# Antibody variants against a Treponema SLH domain protein

The target is an SLH domain protein from Treponema, possibly a single domain of it: MKKMCVLPAVFVLCVTAYAQRADFVTRLIAADKATYGEVCYLSAVYQGFVGENASYEDALHALVQKGQVNFRADVNGAVTLQELSWLMAKLWDIKGGLMYRATKQSARYTFRQFKVDGILPATADPSKKASGSDVLNMYTACLRTYGGAE

The starting design is an antibody Fv: VH: QVQLVESGGGVVRPGRSLRLSCAASGFTFSGHGMNWVRQAPGKGLEWVAYIKAKYNSKYYRDSVKGRFTISRDDSKNTLYLQMNSLRTEDTAVYYCARTNSVKLPNGFDYRVMDVWGLGTTVTVSS VL: DIVMTQSPLSLSVTPGEPASISCRSSQSVFLLFFGLLLDWYLQKPGHSPQLLIYLVSNRFSGVPDRFSGSGSGTEYTLKISRVEAEDVGVYYCMQRRLRQGTFGQGTKLEIK

The predicted pose of the binder on its target:
């Protein structure tokens, strides 16, 4: 039996898995407008709901199943800063201050909490469509502010 | 000197409650996340619970969720573990551990358990 | 849910000889911007645990340079280049991805 056919296929899969990780970050940084697919992939992989080789659709569906994303969200749809803040609050399990809790953790009050916590500048526009850099900047700011053992 | 001292352990029957305390000194307690880690007799380490410094978000291992509550009082520099509905498998030495930051070259802080207490023993037996 | 599996569970080493302890994770412990979230702890007999290595390969303050860590993917190794009597104890790998920490079962290191 030809062992060479099996070995090359396994090797190619391993290489593409590592390349996909690097390619995702590079493509996200360059994106003018981040999609729900990209944000959900970042979140679902971080949370361990899907593996690193998952499709954007699989990542979106995993978060819908967890109640973190609306089932009507379009995997190719653009994400606003307010929507991104909501997704990050779910990712980091943010409880917030007393006012945030009293207002039932709405997307509007999540965005305000992020301004209070220095995640976003005070002048940030909630309806701005987030760039890939905005996603990574918010991800890293949340990690510094709310991350525990991470 | 940075120090953590646990107390409140004892012998109790299954179904009863205990409250553990961890008194902290020698550092700014409110700036650090805190952990409970336990070790059953002759067994390995098992993480139990974590409480963040900011907003006091709380995390638990699945087997204690709903029975144990981690909390902190920053004004008293004290960490707590309220243990309800105790079971024989909860028998262990309980350690508190401080989370501290190590600065990485990329400017992020990685958090580690750098200081541990001496532990307090909890025995749950009928 | 991430299971950490150590091998061997017990190790007997002649002083001055090297020792190697393996750890394997059931899934990725990778976190963007940090790398592999894998730490090593030592519990000496009668003592509470102490941190040795963080993020796979970084020695914590005060840890002798005979201790080193390496790893990639889901496989990690702690090495002691020349074992000394003070190195006796139980070694644990630990991950803290997914907001929940898990330790390996421990590897007991003994002299001779």
């Amino acid at each position: 039996m030809k062992k060479m056919c099996v070995l090359p296929a396994v090797f190619v899969l391993c290489v593409t898995a590592y390349a996909q990780r690097a390619d995702f970050v590079t493509r996200l940084i360059a994106a003018d407008k981040a999609t729900y697919g990209e944000v959900c992939y970042l979140s679902a992989v971080y949370q361990g709901f899907v593996g690193e080789n998952a499709s954007y659709e699989d990542a979106l569906h995993a978060l819908v199943q967890k109640g973190q994303v609306n089932f009507r969200a379009d995997v190719n749809g653009a994400v606003t800063l307010q929507e991104l803040s909501w997704l990050m609050a779910k990712l980091w399990d943010i409880k917030g201050g007393l006012m945030y809790r009293a207002t039932k953790q709405s997307a509007r009050y999540t965005f305000r909490q992020f301004k209070v916590d220095g995640i976003l500048p005070a002048t940030a526009d909630p309806s701005k469509k987030a760039s890939g850099s905005d996603v990574l900047n918010m991800y890293t700011a949340c990690l510094r502010t709310y991350g525990g053992a991470e | 000197q940075v120090q953590l001292v646990e107390s409140g352990g004892g012998v109790v029957r299954p179904g009863r409650s205990l409250r553990l305390s961890c008194a902290a000194s020698g550092f700014t307690f409110s700036g650090h996340g805190m952990n409970w880690v336990r070790q059953a007799p002759g067994k390995g380490l098992e993480w139990v619970a974590y409480i963040k410094a900011k907003y006091n978000s709380k995390y638990y291992r699945d087997s204690v969720k709903g029975r144990f509550t981690i909390s902190r009082d920053d004004s008293k520099n004290t960490l707590y573990l309220q243990m309800n509905s105790l079971r024989t498998e909860d028998t262990a030495v309980y350690y508190c551990a401080r989370t501290n930051s190590v600065k990485l070259p990329n400017g992020f802080d990685y958090r580690v358990m750098d200081v541990w207490g001496l532990g307090t023993t909890v025995t749950v037996s009928s | 849910d991430i299971v950490m599996t150590q091998s061997p569970l017990s190790l007997s080493v002649t002083p001055g000889e090297p020792a190697s302890i393996s750890c394997r994770s059931s899934q990725s412990v990778f976190l963007l911007f940090f790398g592999l979230l894998l730490d090593w702890y030592l519990q000496k007999p009668g003592h509470s645990p102490q941190l040795l290595i963080y993020l796979v390969s970084n020695r914590f303050s005060g840890v002798p340079d005979r201790f080193s860590g390496s790893g990639s993917g889901t496989e990690y190794t702690l090495k002691i280049s020349r074992v000394e009597a003070e190195d006796v104890g139980v070694y644990y790998c630990m991950q803290r991805r997914l907001r929940q920490g898990t330790f390996g079962q421990g590897t007991k290191l003994e002299i001779k």

The starting Fv has no reliable placement on the target, so its contacts cannot be assigned. Every structure and binding outcome here is predicted, and none is measured.

HC and LC mark the binder's heavy and light chains, each numbered sequentially rather than by an antibody scheme. Each design is built from and compared with the baseline, the best design so far.

## 1. HC Tyr59Trp and LC Leu37Gln

HC Tyr59Trp in CDR-H2 and LC Leu37Gln in CDR-L1 together score below the start. One enlarges an aromatic ring, and the other makes a hydrophobic position polar. Neither complex is placed well enough for contacts to explain the drop.

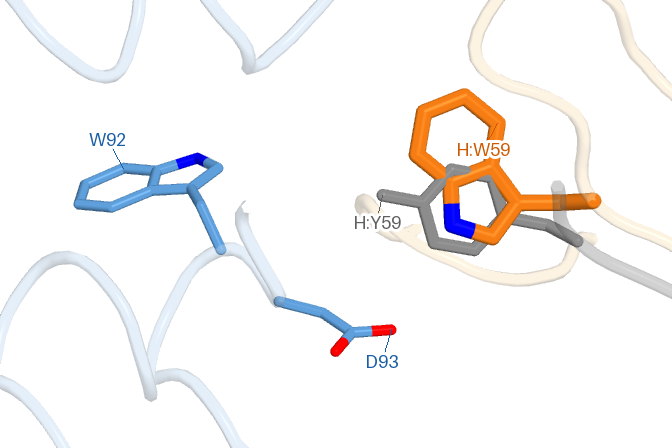
HC Tyr59Trp is shown with target Trp92 and Asp93, with the old side chain gray, the new one orange and target residues blue. The close-ups each come from a single predicted structure, whose polar contacts are dashed; a bond that most other predictions lack is treated as absent in the text.

## 2. HC Tyr55Val

With HC Tyr55Val in CDR-H2, predicted affinity falls. Valine lacks tyrosine's reach and hydroxyl, but the placement remains uncertain, so no lost contact can be identified. The start remains the baseline.

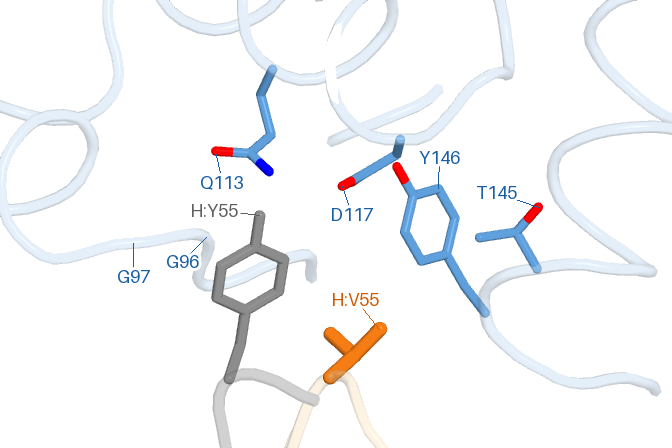
HC Tyr55Val is shown with target Gly96, Gln113, Asp117 and Tyr146.

## 3. HC Arg111Tyr

HC Arg111Tyr in CDR-H3 is expected to reduce affinity and is dropped. A flexible, positive side chain becomes a neutral ring, again with no dependable complex to show why that matters.

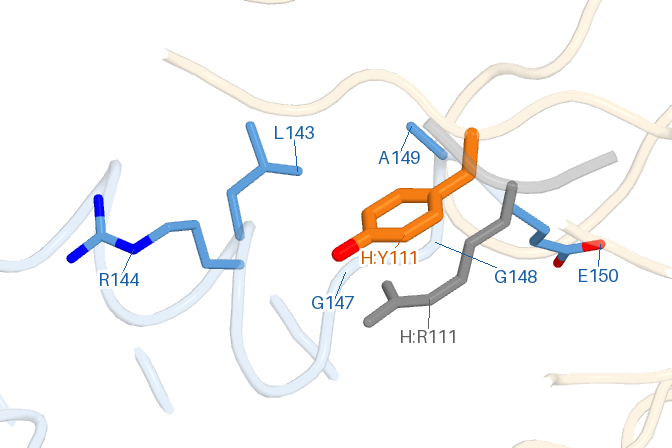
HC Arg111Tyr appears with target Leu143, Arg144 and Gly147 through Glu150.

## 4. HC Tyr59Phe and LC Leu36Asn

Combining HC Tyr59Phe with LC Leu36Asn in CDR-L1 raises predicted affinity, and both enter the baseline. The Fv now takes a defined position on the target.

The first edit removes a hydroxyl, and the second replaces a hydrophobic side chain with an amide. Neither new residue touches the target consistently, so the benefit may be indirect, perhaps through loop shape. It cannot be assigned to either edit alone.

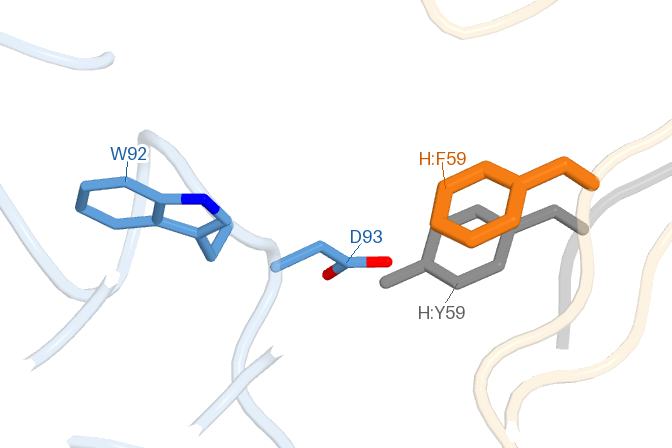
HC Tyr59Phe is shown with target Trp92 and Asp93.

## 5. HC Tyr55Arg and LC Leu32Gly

HC Tyr55Arg with LC Leu32Gly in CDR-L1 scores far below the baseline, and neither is kept.

In the baseline, HC Tyr55 hydrogen-bonds to target Asp117 and rests against target Tyr146, while LC Leu32 meets target Val25. Arginine could in principle pair with the aspartate, but the edited Fv has no settled placement. Losing the ring, losing the leucine side chain or loosening CDR-L1 could each contribute.

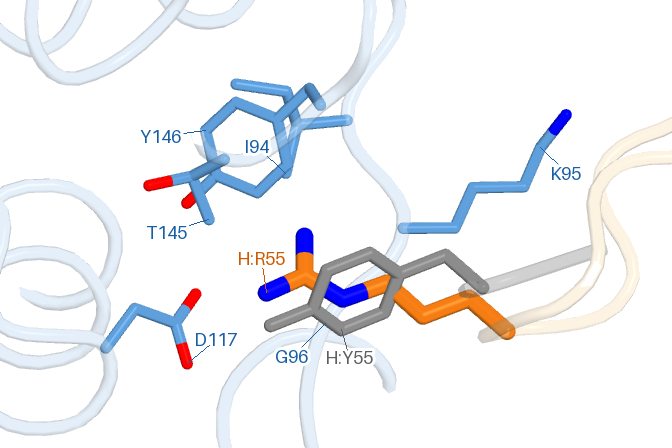
HC Tyr55Arg, laid onto the earlier design's pose, is shown with target Lys95, Asp117 and Tyr146.

## 6. HC Phe108Tyr and LC Arg96His

With HC Phe108Tyr in CDR-H3 and LC Arg96His in CDR-L3, predicted affinity falls sharply. The baseline stands.

Before the edits, HC Phe108 lies against Thr140, Leu143 and Arg144 on a target helix, and LC Arg96 hydrogen-bonds to the backbone of target Glu150. Afterward, the Fv cannot be placed reliably. The added hydroxyl may fit poorly against the helix, or histidine may be too short to replace arginine.

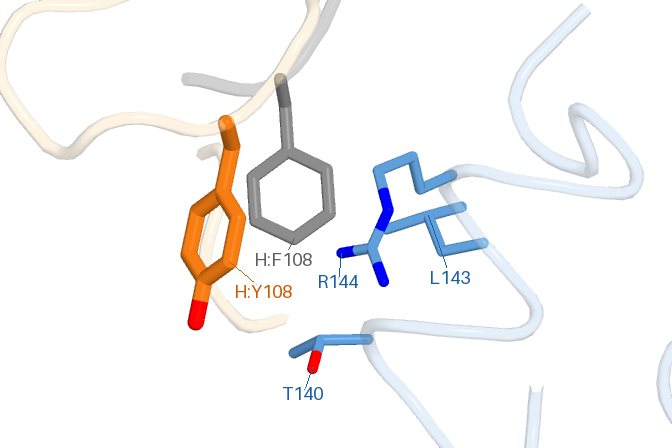
HC Phe108Tyr appears with target Thr140, Leu143 and Arg144.

## 7. HC Lys52Met

HC Lys52Met in CDR-H2 is expected to reduce affinity greatly and is discarded.

The lysine forms a salt bridge with target Glu150 and a hydrogen bond to the backbone of target Tyr146. Methionine has similar reach but no charged amine, and with it the complex becomes ill-defined. Because the edit comes alone, it suggests that this amine helps anchor the target's C-terminal end.

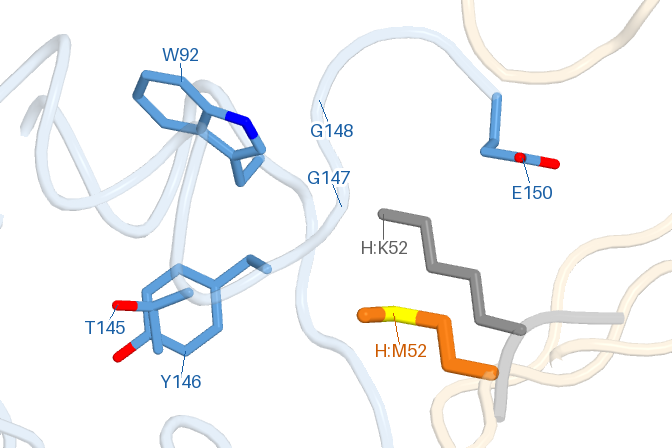
HC Lys52Met is shown with target Trp92, Tyr146 and Glu150.

## 8. HC Arg111Ser

HC Arg111Ser scores below the baseline and is not kept.

Arginine only grazes target Gly147 and Glu150, and serine makes similarly faint contact with target Gly148 through Glu150. Elsewhere, LC Arg96 loses its hydrogen bond to the target Glu150 backbone. Since tyrosine also fares worse here, the positive charge may help hold the acidic end of the target.

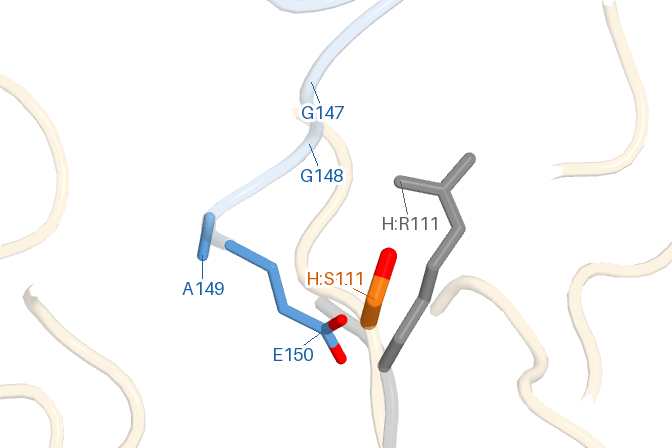
HC Arg111Ser is shown with target Gly147 through Glu150.

## 9. LC Phe34Ile

LC Phe34Ile in CDR-L1 is expected to enhance affinity and joins the baseline.

The smaller, branched side chain keeps contact with target Leu143 but releases target Ala149, and the Fv shifts. HC Thr99 and HC Arg111 now meet that alanine, while LC Leu31 leaves it. Target Glu150 loses its packing with HC Tyr50 and its backbone hydrogen bond with LC Arg96. Removing the ring may let the target's tail settle against CDR-H3, outweighing those losses.

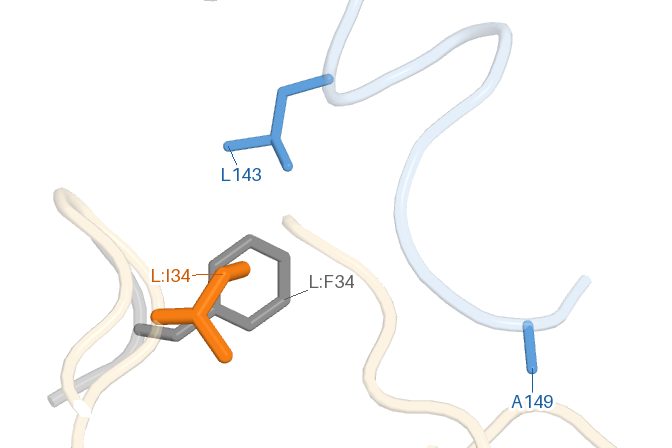
LC Phe34Ile appears with target Leu143 and Ala149.

## 10. HC Tyr50Arg and LC Phe33Leu

HC Tyr50Arg in CDR-H2 and LC Phe33Leu in CDR-L1 leave predicted affinity about level, and neither is carried forward.

HC Tyr50 hydrogen-bonds to the backbone of target Ala149 and Glu150, whereas arginine only brushes the glutamate. LC Leu33 retains the phenylalanine's contacts with target Tyr139 and Thr140 and adds target Leu143. Elsewhere, HC Lys52 gains packing against target Glu150, and HC Thr99 leaves target Ala149. Gains and losses may cancel.

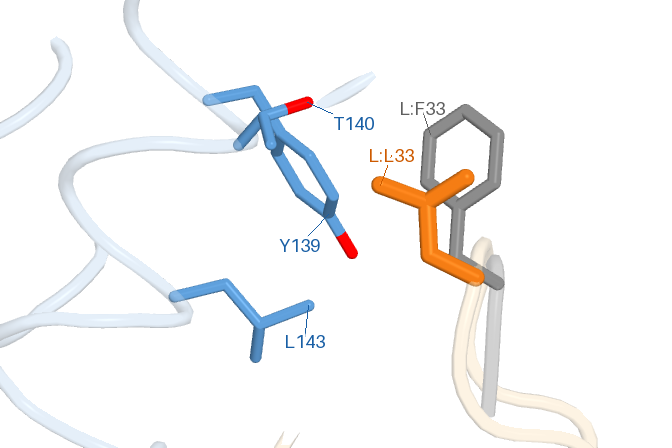
LC Phe33Leu is shown with target Tyr139, Thr140 and Leu143.

## 11. HC Phe108Asp and LC Leu98Gln

HC Phe108Asp paired with LC Leu98Gln in CDR-L3 scores far below the baseline. Both are dropped.

HC Phe108 covers target Thr140, Leu143 and Arg144 in the baseline, and LC Leu98 leans on target Gln47. With both made polar, no clear binding position remains. Any attraction between the new aspartate and target Arg144 appears insufficient. Lost hydrophobic packing is a plausible cause, though each edit's share is unknown.

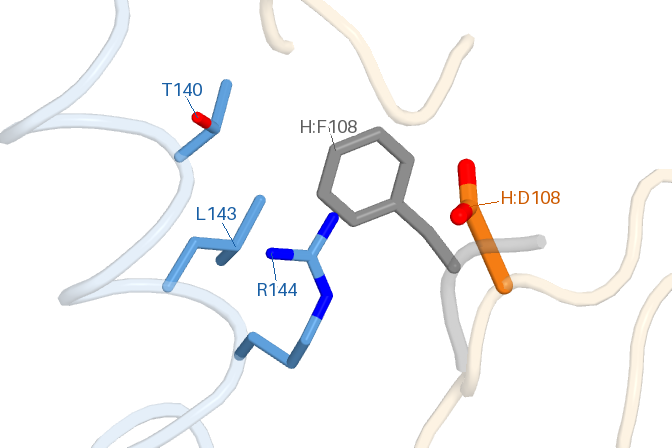
HC Phe108Asp is shown with target Thr140, Leu143 and Arg144.

## 12. HC Tyr55Asn

With HC Tyr55Asn, predicted affinity is essentially unchanged, so tyrosine stays.

Tyrosine hydrogen-bonds to target Gln113 and Asp117 and lies against target Gly96, Gly97 and Tyr146. Asparagine makes no lasting contact. LC Leu31 gains contact with target Trp92, while HC Thr99 and HC Arg111 lose their packing with target Ala149. The tyrosine's contacts thus seem dispensable here, so their loss is a doubtful explanation for the earlier valine and arginine results.

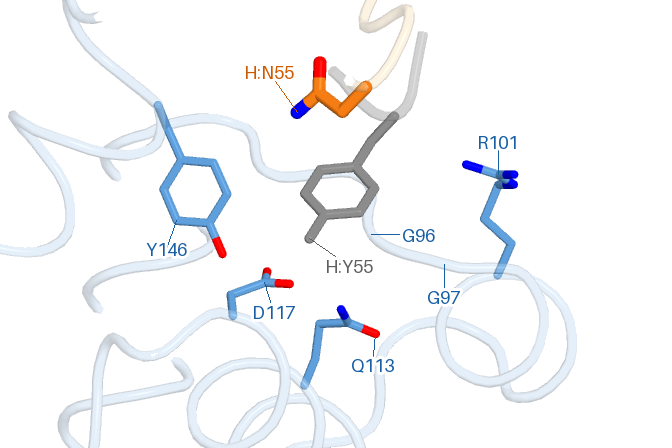
HC Tyr55Asn appears with target Gly96, Gly97, Gln113, Asp117 and Tyr146.

## 13. LC Leu32Met

LC Leu32Met lowers predicted affinity, and leucine is retained.

Leucine sits against target Val25 and Tyr139. The longer methionine meets target Phe24, Val25 and Leu42, the Fv shifts, and HC Thr99 loses target Ala149. Both side chains are hydrophobic, which suggests that shape matters here, perhaps because leucine keeps the loop near target Tyr139.

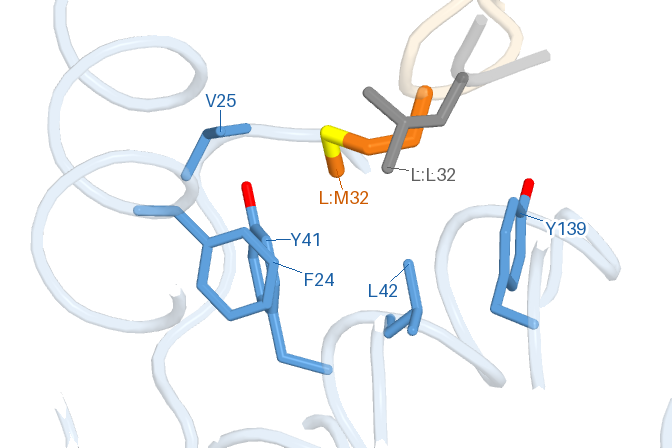
LC Leu32Met is shown with target Phe24, Val25, Leu42 and Tyr139.

## 14. LC Arg99Thr

LC Arg99Thr in CDR-L3 is expected to reduce affinity and is set aside.

Arginine skims target Gln47, Lys90, Leu91 and Asp93, while the shorter threonine has no consistent partner. HC Tyr55 also loses contact with target Gly96 and its hydrogen bond to target Asp117. Arginine's reach and charge may help orient the Fv despite its light touch.

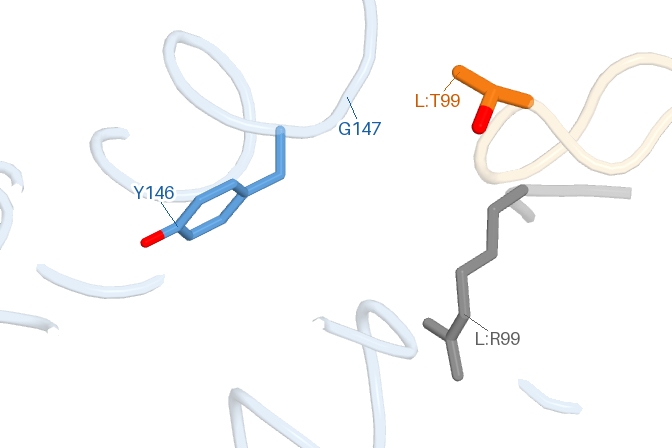
LC Arg99Thr, with the old binder laid onto the new pose, is shown with target Tyr146 and Gly147.

## 15. HC Asn100Arg and LC Phe33Tyr

HC Asn100Arg in CDR-H3 with LC Phe33Tyr scores about even with the baseline, which stays as it is.

Neither residue at HC position 100 engages the target steadily. LC Tyr33 meets target Tyr139 and Thr140 as phenylalanine does, and its hydroxyl adds no hydrogen bond to the target. HC Tyr55 loses contact with target Gly96. The largely preserved interface fits the flat result.

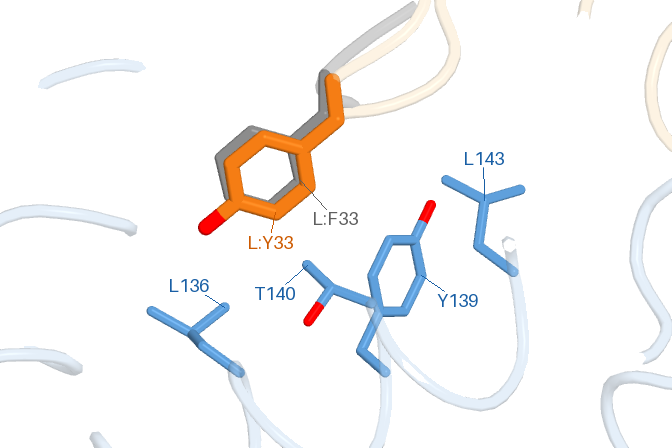
LC Phe33Tyr appears with target Leu136, Tyr139, Thr140 and Leu143.

## 16. HC Phe59Tyr and LC Phe33Gly

With HC Phe59Tyr and LC Phe33Gly, predicted affinity rises, and both are carried forward.

The restored HC Tyr59 keeps the contact that phenylalanine now makes with target Asp93 and adds a hydrogen bond to it. LC Gly33 gives up the ring's packing against target Tyr139 and Thr140 and only grazes target Leu143. HC Lys52 loses its bond to the target Tyr146 backbone.

The new hydrogen bond or a less crowded CDR-L1 could explain the gain, but neither is isolated. Design 4 improves with the opposite edit at HC position 59, a reminder of how little a pair reveals about either member.

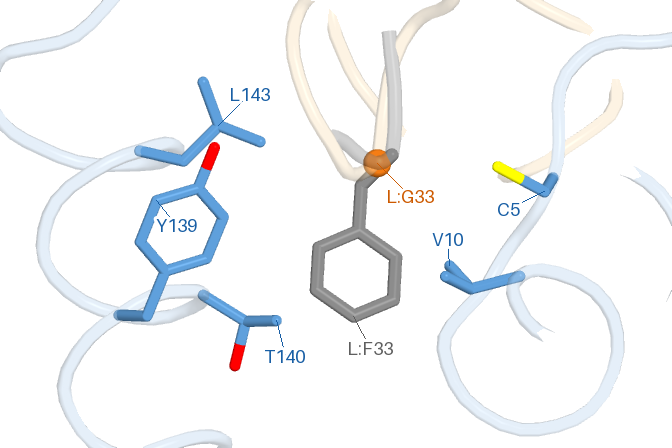
LC Phe33Gly is shown with target Tyr139, Thr140 and Leu143.

## 17. LC Arg97Leu

LC Arg97Leu in CDR-L3 scores above the baseline and is kept.

Arginine hydrogen-bonds to the backbone of target Val45 and Tyr46, whereas leucine only brushes these residues and target Gly48. The gains lie nearby. LC Gln27 bonds to the target Val50 backbone, LC Ser28 meets target Glu52, and LC Leu98 trades target Gln47 for Tyr46. The smaller, neutral side chain may allow both light-chain loops to seat better.

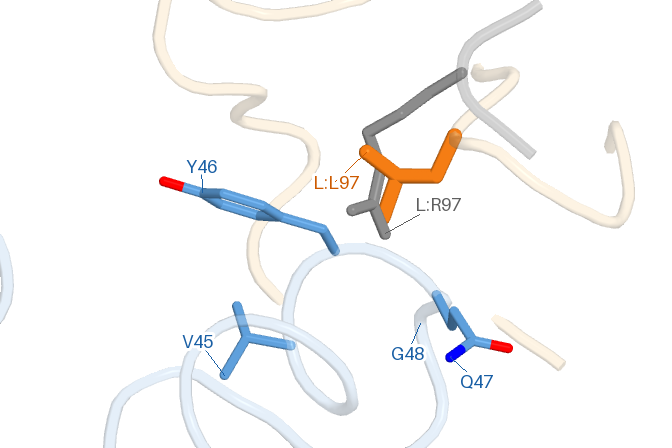
LC Arg97Leu is shown with target Val45 through Gly48.

## The final design

Design 17 is the best overall and scores far above the start: VH: QVQLVESGGGVVRPGRSLRLSCAASGFTFSGHGMNWVRQAPGKGLEWVAYIKAKYNSKYYRDSVKGRFTISRDDSKNTLYLQMNSLRTEDTAVYYCARTNSVKLPNGFDYRVMDVWGLGTTVTVSS VL: DIVMTQSPLSLSVTPGEPASISCRSSQSVFLLGIGNLLDWYLQKPGHSPQLLIYLVSNRFSGVPDRFSGSGSGTEYTLKISRVEAEDVGVYYCMQRLLRQGTFGQGTKLEIK

It carries LC Phe33Gly, Phe34Ile, Leu36Asn and Arg97Leu, with HC back at its starting sequence. Its predicted interface is well defined.

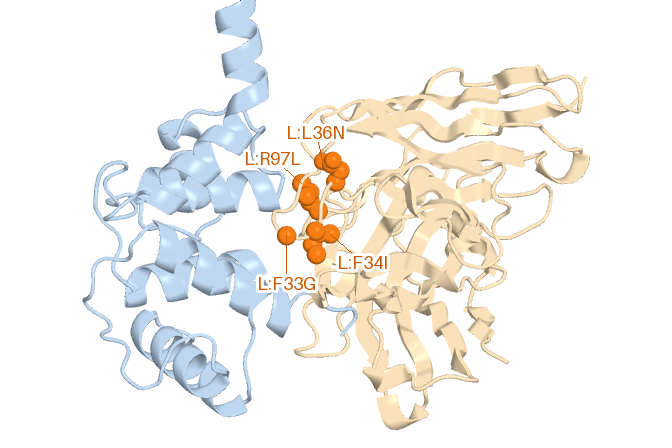
The whole final complex shows the target in pale blue and the binder in pale orange, with side chains that differ from the start as orange spheres.

## What this target wants from a binder

The predictions favor a polar grip on the target's tail. HC Gly33 and Ser101 hydrogen-bond to the backbone of target Ala149, and HC Ala53 to that of target Glu150. Beside them, long, positive side chains are preferred at HC Lys52 and Arg111.

On the target helix spanning Tyr139 to Arg144, the favored design uses hydrophobic side chains: a ring at HC Phe108 and branched chains at LC Leu32 and Ile34. LC position 33 needs no bulk. LC Leu31, Leu32 and Leu98 cover target Tyr46, with LC Leu98 also reaching target Leu91 and Trp92.

Hydrogen bonds complete the modelled site. LC Arg99 bonds to target Gln47 and the backbone of target Lys90 and Leu91, and HC Tyr59 to target Asp93. LC Gln27 and Ser28 engage the target loop from Gly48 to Glu52, apparently helped by leucine in place of arginine at LC position 97.

The predictions disfavor neutral replacements for HC Lys52, HC Arg111 and LC Arg99, along with methionine at LC position 32 and phenylalanine at LC position 34. More polar residues at HC Phe108 or LC Leu98 also look risky, though that evidence comes only from paired edits. Overall, they favor keeping the charged anchors and hydrophobic cover while trimming light-chain side chains that may keep neighboring residues from settling onto the target.